# Varying a minibinder against ribosomal protein uL5

The target is large ribosomal subunit protein uL5 from the Parcubacteria group.

Target sequence: MQRNRLEKIVVSVGVGKMRQNQQFEEKILPVIIEELALITGQKAAPRGAKKSIAGFKSREGDIIGLTTTLRGKRMEDFLKRLVNISLPRVRDFRGIDLKHFDDRGNLTIGFREHTVFPEINAETSKANFGLQVTLVSDAKTKEEGVAFFRDLGLPIKSK

Starting binder sequence: PDIQAIADDFHELYERGKLNAKNVKRVLEKHGVLFDDDIVEYVLVFLRVIGGGPEEVSDDQFKRELYAFMKQLLESQ

A model of the two together, with the target as the first chain:
Amino acid sequence: MQRNRLEKIVVSVGVGKMRQNQQFEEKILPVIIEELALITGQKAAPRGAKKSIAGFKSREGDIIGLTTTLRGKRMEDFLKRLVNISLPRVRDFRGIDLKHFDDRGNLTIGFREHTVFPEINAETSKANFGLQVTLVSDAKTKEEGVAFFRDLGLPIKSK
Amino acid sequence: PDIQAIADDFHELYERGKLNAKNVKRVLEKHGVLFDDDIVEYVLVFLRVIGGGPEEVSDDQFKRELYAFMKQLLESQ
């Protein structure tokens, strides 16, 4: 019986750079939302800027990101695909560096291309975006978190 | 703002395993950039995508991508 458990997986996509495309909100954003939903099994919530930036002309509410939180069965299924399919697809993967764990032992992994996920057909995909995956456990220290995720099968570097 | 200096400070956070929203916001504020928390999180996601992945990225490539990103972000604001 494991002493720790996985609590949630948070998947985030930054889309602010893509706003420079004139068709972003009408054509590009809906595709990203659709393909992220294929990857995660649930619809992501848009995140917008809440206030203007001093000296810079951003509009309140401009969508700059998408986020979704996986729990329960979807979380467990996503973890299996992450460990068994997506991570092995990364070229020259050498293990997860310890610097990507926070002080509570939560782990964040960045992916430059969403096409490493099996739900996406790289030949037919209409989008190109990166995403981050944050694995949150009930660990209380970095050492606990590292041990827990290593036991789950994540290839974590020794040092 | 001094975009190269921002990129250098973010690279230092990345190398020391100190990438988080609080530290990203502090770096930005140090250089006179006042972003709300959602934009800070967007910057953090970008940093984690380009440097937090399982693939190796050289220091020069990390800084160059970050410089380009910050330049576009600050000019589009």
């Amino acid at each position: 019986m494991q002493r720790n458990r996985l609590e949630k997986i948070v998947v985030s996509v930054g889309v602010g750079k893509m706003r420079q495309n004139q068709q972003f909100e009408e054509k590009i954003l809906p595709v990203i939302i659709e393909e992220l939903a294929l990857i995660t099994g649930q619809k992501a919530a848009p995140r917008g800027a809440k206030k203007s930036i001093a000296g810079f002309k951003s509009r309140e509410g401009d969508i700059i990101g998408l986020t979704t939180t996986l729990r329960g069965k979807r979380m467990e299924d996503f973890l299996k695909r992450l460990v068994n399919i997506s991570l092995p697809r990364v070229r020259d993967f050498r293990g997860i560096d310890l610097k990507h764990f926070d002080d509570r032992g939560n782990l964040t992994i960045g992916f430059r291309e969403h096409t490493v996920f099996p739900e996406i057909n790289a030949e037919t995909s209409k989008a190109n975006f990166g995403l981050q995956v944050t694995l949150v456990s009930d660990a209380k220290t970095k050492e606990e978190g590292v041990a827990f995720f290593r036991d789950l099968g994540l290839p974590i570097k020794s040092k | 703002p001094d975009i190269q200096a921002i990129a250098d400070d973010f690279h230092e956070l990345y190398e020391r395993g100190k990438l988080n929203a609080k530290n990203v916001k502090r770096v930005l504020e140090k250089h006179g950039v006042l972003f709300d928390d959602d934009i800070v999180e967007y910057v953090l996601v970008f940093l984690r995508v380009i440097g937090g992945g399982p693939e190796e990225v050289s220091d020069d490539q990390f800084k160059r991508e970050l410089y380009a990103f910050m330049k576009q972000l600050l000019e589009s604001q």

All structures and binding outcomes described here come from computation, not from measurement.

## 1. Val45→Ser

Q: Val45, in the binder's third helix, rests against target Gln132. What does the mutation Val45→Ser do?

A: The variant is predicted to bind worse, so the starting design remains the running best. Serine only grazes target Gly14 and Gln132, probably because it lacks the branched bulk to cover these strands.

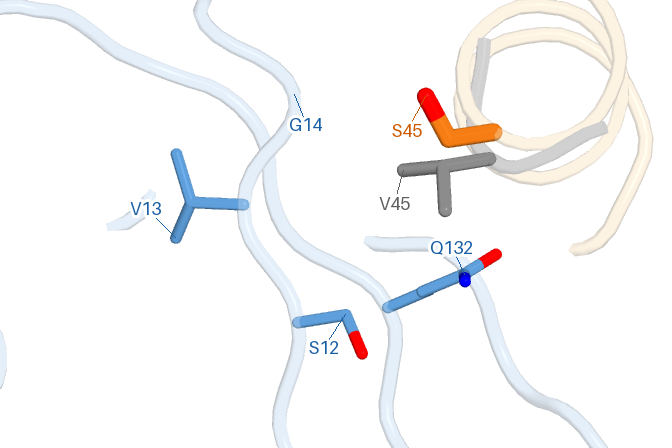
Val45→Ser, with the old side chain gray, the new one orange, and target Ser12, Val13, Gly14 and Gln132 blue. Throughout, dashed lines are the polar contacts of just the one model drawn; the text goes by what most predictions agree on, which may be fewer bonds.

## 2. Glu65→Tyr

Q: Glu65, in the binder's fourth helix, forms a salt bridge with target Arg112. How does tyrosine fare there?

A: Computed binding goes down sharply, and the mutation is dropped. No reliable bound structure emerges, but a neutral ring cannot supply the charge that Arg112 seems to favor.

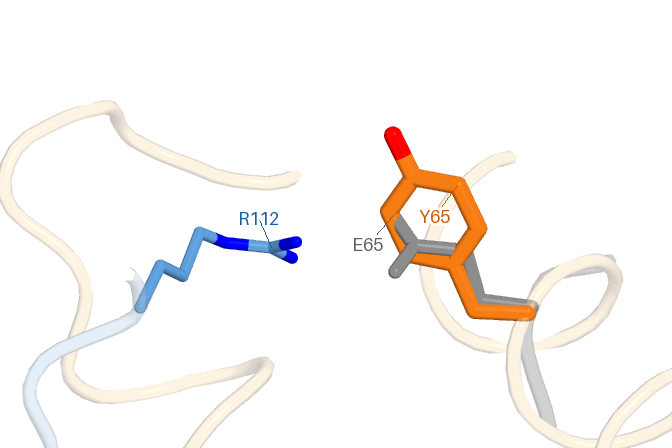
Glu65→Tyr near target Arg112, with the variant laid onto the earlier design's pose.

## 3. Asp36→Ser

Q: From a binder loop, Asp36 hydrogen-bonds to the backbone of target Lys50 and Lys51. What happens with serine?

A: Predicted binding is about the same, and Asp36 stays. Serine only brushes target Lys51 and Ile53, and binder Val45 loses its packing on target Gln132. The aspartate's hydrogen bonds appear dispensable, perhaps because water can replace them.

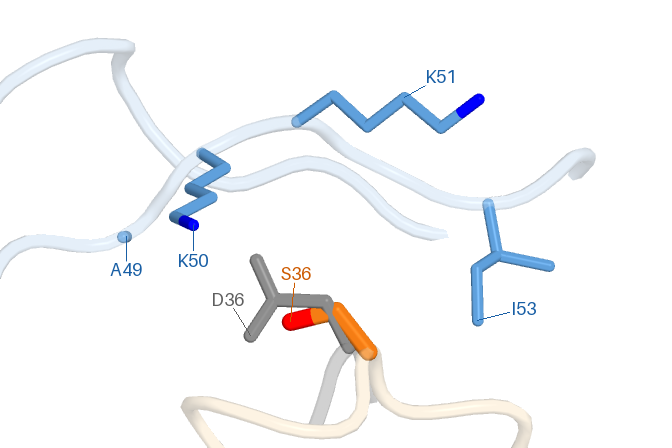
Asp36→Ser beside target Ala49, Lys50, Lys51 and Ile53.

## 4. Glu41→Val/Val49→Ala

Q: In the binder's third helix, Glu41 lies against target Arg47, and Val49 against target Arg112, Gly130 and Leu131. What if they become valine and alanine, respectively?

A: The result is a large predicted loss, and neither mutation is kept. The binder cannot be placed with confidence. Alanine may leave a gap, though the two effects cannot be separated.

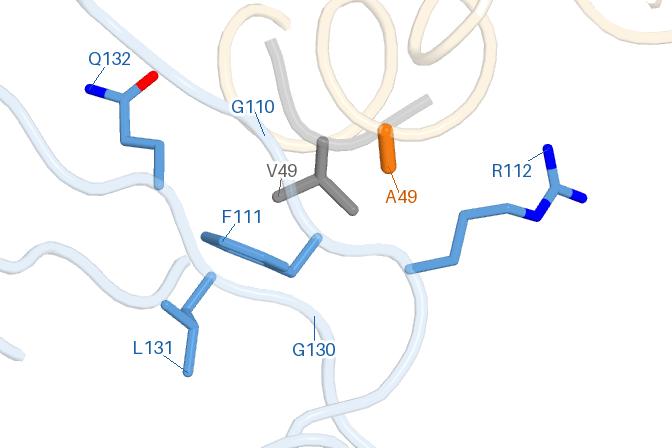
Val49→Ala among target Phe111, Arg112, Gly130 and Leu131.

## 5. Val49→Asp

Q: What if binder Val49 alone changes, presenting aspartate to target Arg112, Gly130 and Leu131?

A: This variant is predicted to bind far more weakly and is set aside. Its position on the target is uncertain. Burying a carboxylate plausibly costs more than the nearby arginine can repay.

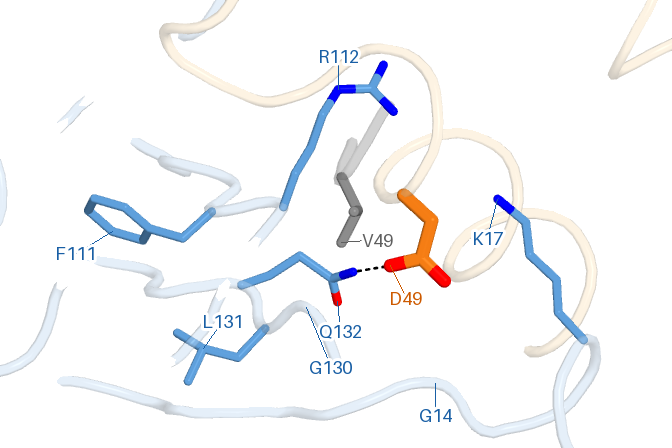
Val49→Asp with target Lys17, Arg112, Gly130 and Leu131.

## 6. Leu74→Met

Q: Leu74, in the binder's fourth helix, leans on target Phe56. How does methionine compare?

A: The two are about level by the score, so leucine remains. Methionine makes only faint contact with the ring, which suggests that this packing contributes little.

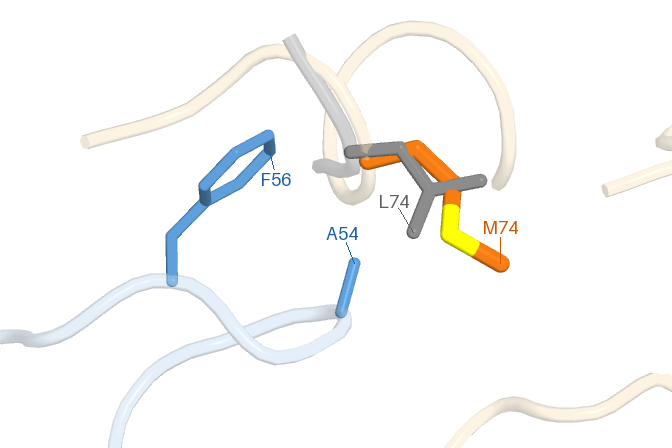
Leu74→Met near target Ala54 and Phe56.

## 7. Tyr42→Glu

Q: Tyr42, in the binder's third helix, covers target Gly14 and Gly16 and hydrogen-bonds to the backbone of Gly16 and Lys17. What does glutamate do here?

A: Computed binding hardly moves, and tyrosine stays. Glutamate still covers both glycines, hydrogen-bonds to the backbone of target Val15 and Gly16, and forms a salt bridge with target Arg47. These bonds may offset losing both the ring and binder Val49's contact with target Arg112.

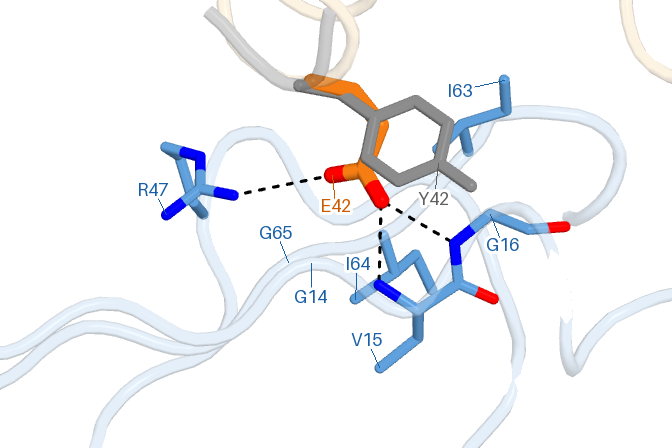
Tyr42→Glu with target Gly14, Val15, Gly16 and Arg47.

## 8. Val45→Pro

Q: How does proline do in place of binder Val45, against target Gln132?

A: It is inferior by the score and is not kept. Proline only skims target Gly14 and Gln132, and other contacts shift: binder Tyr42, for example, gains target Phe56 but loses Gly14 and its bond to Lys17. Lacking a backbone amide hydrogen, proline may distort the helix.

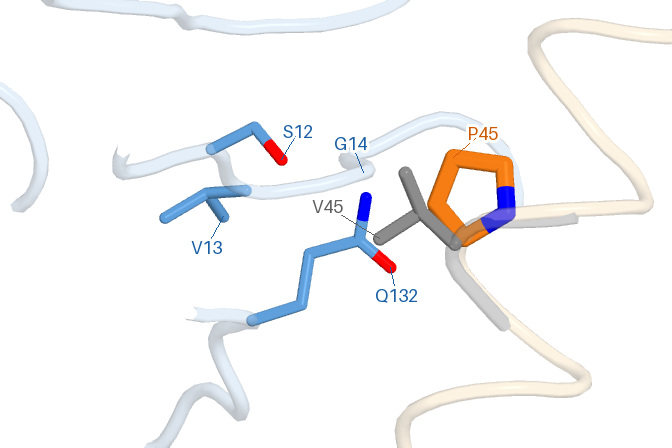
Val45→Pro facing target Ser12, Val13, Gly14 and Gln132.

## 9. Arg48→Ile/Val49→Trp

Q: In the binder's third helix, Arg48 touches target Thr108, while Val49 meets target Arg112, Gly130 and Leu131. What follows from isoleucine at 48 and tryptophan at 49?

A: Computed binding goes down steeply, and both are discarded. The model finds no dependable pose. Tryptophan may be too large for valine's niche, but isoleucine could also contribute.

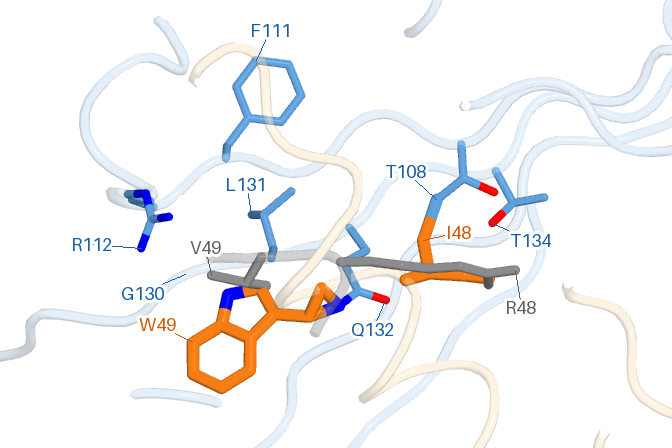
Arg48→Ile/Val49→Trp with target Thr108, Arg112, Gly130, Leu131 and Gln132.

## 10. Arg48→Thr

Q: Suppose only binder Arg48 changes, from a long cation against target Thr108 to a short threonine. What is the effect?

A: The variant is predicted to bind better and becomes the running best. Thr48 both contacts and hydrogen-bonds to target Gln132. Binder Val45 gains target Val13, while binder Ile50 loses its packing against target Arg112. A compact polar side chain may let the helix settle onto the target's strands.

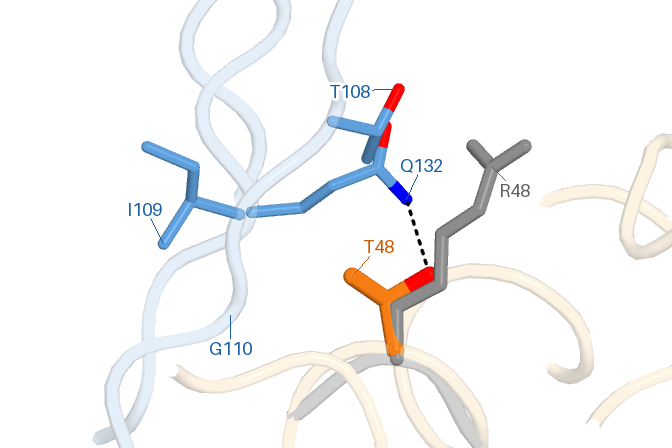
Arg48→Thr with target Thr108, Ile109, Gly110 and Gln132.

## 11. Pro54→Ala

Q: In the running best, loop residue Pro54 touches target Leu87, Val90 and Phe93 and shares a backbone hydrogen bond with target Arg94. How does alanine compare?

A: It brings a predicted gain and joins Thr48 in the running best. Ala54 nestles against target Val90 and Phe111, and binder Ile39 picks up target Phe56. Without proline's ring, the loop may be freer to fit this hydrophobic patch.

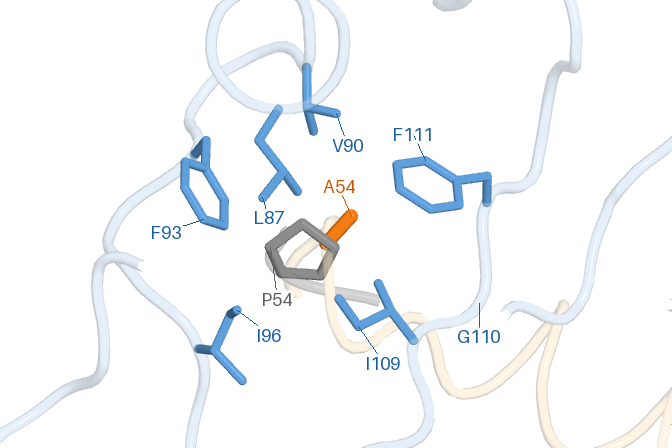
Pro54→Ala among target Leu87, Val90, Phe93 and Phe111.

## 12. Ile50→Thr

Q: Ile50, in the binder's third helix, hydrogen-bonds through its backbone to target Arg112. What does threonine change?

A: Predicted binding is essentially unchanged, so Ile50 stays. The bond survives, as expected for one made by the main chain. Binder Ala54 gains a backbone bond to target Gly110, and binder Phe69 replaces Ile39 against target Phe56, apparently with little net effect.

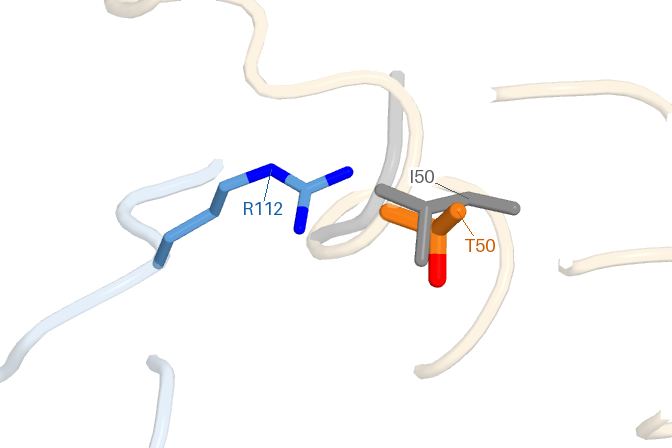
Ile50→Thr beside target Arg112.

## 13. Leu34→Phe/Glu65→Lys

Q: Binder loop residue Leu34 grazes target Ile53, and binder Glu65 pairs with target Arg112. What happens with phenylalanine at 34 and lysine at 65?

A: The variant is predicted to bind far worse and is dropped. Phe34 is as peripheral as leucine was, while Lys65 puts a positive charge near target Arg112. Repulsion replacing attraction is the likelier cause, consistent with Glu65→Tyr, although this pair does not isolate it.

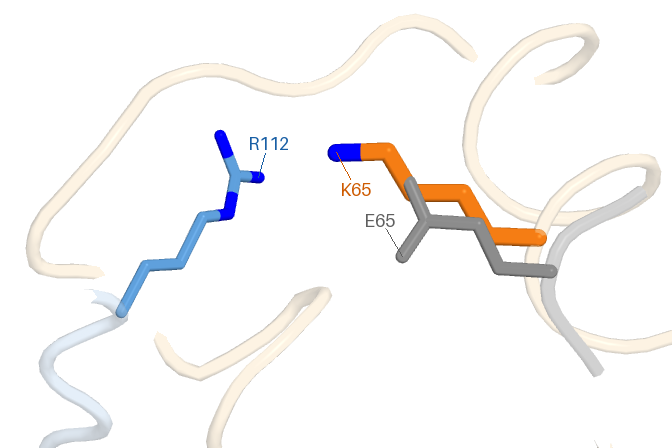
Glu65→Lys beside target Arg112.

## 14. Leu34→Val

Q: What if binder Leu34, in light contact with target Ile53, shortens to valine?

A: Computed binding holds about steady, and the running best stands. Val34 has no lasting target contact; binder Tyr42 gains target Ile64, and binder Ile39 loses target Phe56. Leucine seems to add little at this edge.

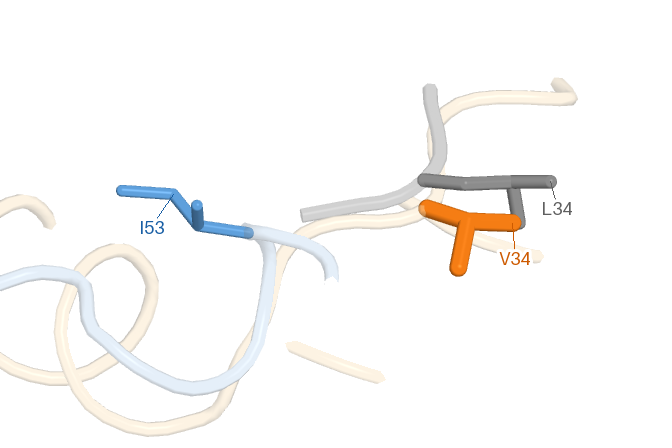
Leu34→Val near target Ile53.

## 15. Val45→Ala/Glu65→Ile

Q: Binder Val45 now sits against target Ser12, Val13 and Gln132, and binder Glu65 still pairs with target Arg112. How do alanine at 45 and isoleucine at 65 fare?

A: Together they are far inferior by the score, and neither is kept. No trustworthy complex is obtained. Reduced packing and a missing salt bridge may both matter, given the earlier single mutations at these positions.

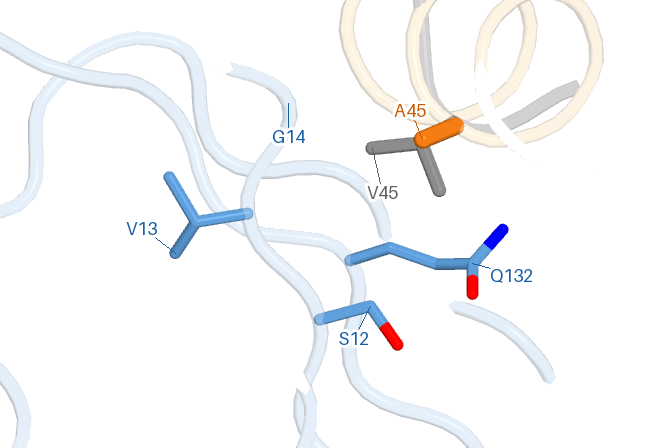
Val45→Ala near target Ser12, Val13, Gly14 and Gln132, with the variant laid onto the earlier design's pose.

## 16. Thr48→Arg/Val49→Leu

Q: Binder Thr48 hydrogen-bonds to target Gln132, and binder Val49 fits against target Arg112, Gly130 and Leu131. What if arginine returns at 48 and leucine enters at 49?

A: A large predicted loss follows, leaving the running best in place. The binding arrangement is unresolved. Arginine undoes an earlier gain and leucine may crowd its neighbors, but their shares are unknown.

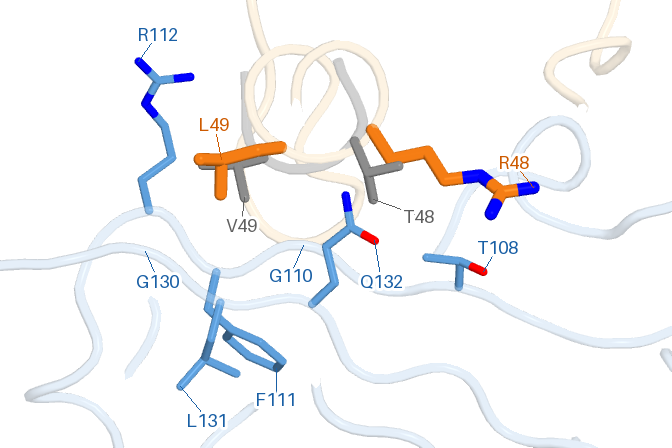
Thr48→Arg/Val49→Leu with target Thr108, Arg112, Gly130, Leu131 and Gln132.

## 17. Val45→Ser/Gly53→Ser

Q: Binder Val45 contacts target Ser12, Val13 and Gln132, while binder loop residue Gly53 lightly brushes target residues including His100, Ile109 and Gly110. What if both become serine?

A: The variant is predicted to bind much more weakly and is discarded. Ser45 again only grazes the target, while Ser53 presses on target His100 and hydrogen-bonds to the backbone of Gly110. Val45→Ser alone costs less in the starting design, so Ser53 may strain the loop, though its contacts do not explain a loss.

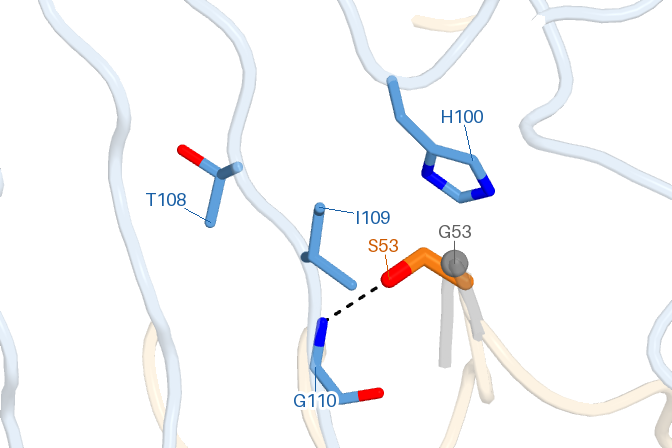
Gly53→Ser with target His100, Thr108, Ile109 and Gly110.

## 18. Tyr42→Gln

Q: Binder Tyr42 now lies against target Gly14, Gly16 and Phe56 and hydrogen-bonds to the backbone of Lys17. How does glutamine do?

A: Computed binding goes far down, so tyrosine remains. Gln42 makes only glancing contacts, and binder Asp36, Asp38 and Glu41 lose interactions with target Lys50 or Arg47. The similarly sized glutamate is tolerated in the starting design, perhaps because its charge compensates for the missing ring in a way glutamine cannot.

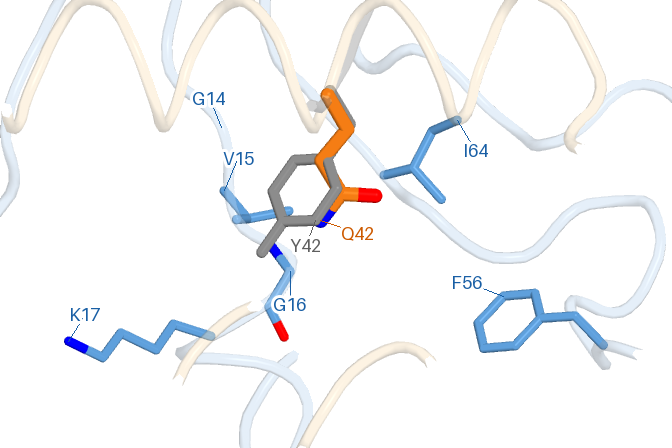
Tyr42→Gln with target Gly14, Gly16, Lys17, Phe56 and Ile64.

## 19. Glu15→Asp/Phe46→Glu

Q: Glu15, in the binder's first helix, forms a salt bridge with target Lys99, while Phe46, in its third, has no stable target contact. What comes of aspartate at 15 and glutamate at 46?

A: The variant is predicted to bind more tightly and becomes the running best. Asp15 scarcely reaches target Lys99, but Glu46 lies along target Lys17 and forms a salt bridge with it, and binder Tyr42 gains target Ile64. The new charge pair plausibly outweighs the old one, though neither mutation is tested alone.

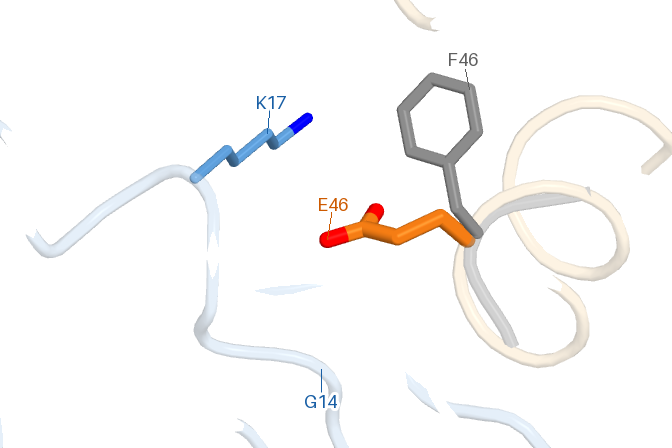
Phe46→Glu with target Gly14 and Lys17.

## What the target wants from a binder

The overall best carries Glu15→Asp/Phe46→Glu/Arg48→Thr/Pro54→Ala. It is predicted to bind far better than the start, with a confidently modelled interface.

Final binder sequence: PDIQAIADDFHELYDRGKLNAKNVKRVLEKHGVLFDDDIVEYVLVELTVIGGGAEEVSDDQFKRELYAFMKQLLESQ

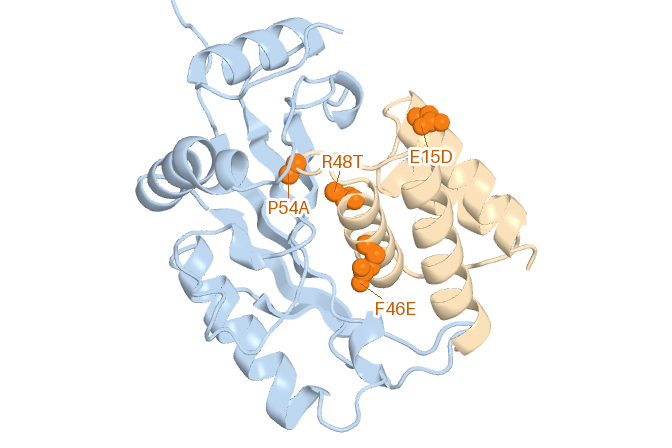
The whole final complex, with the target pale blue, the binder pale orange, and side chains that differ from the start as orange spheres.

The predictions favor a binder whose third helix fits closely against the target's strands. That means valine at 45 against target Ser12, Val13 and Gln132, threonine at 48 bonding to Gln132, and valine at 49 against Arg112, Gly130 and Leu131. Over target Gly14 and Gly16, binder position 42 suits tyrosine, with glutamate comparable in the starting design.

Around this core, they favor acidic partners for the target's basic residues: binder Glu65 for Arg112 and probably binder Glu46 for Lys17. In the binder's loop, alanine at 54 suits target Val90 and Phe111, and glycine is the safer choice at 53. Binder positions 34, 36, 50 and 74 tolerate the single mutations tried.

The predictions argue against serine or proline at binder position 45, aspartate at 49, glutamine at 42, and removing the negative charge at 65. Resizing Val49 also looks risky, although that evidence comes only from paired mutations.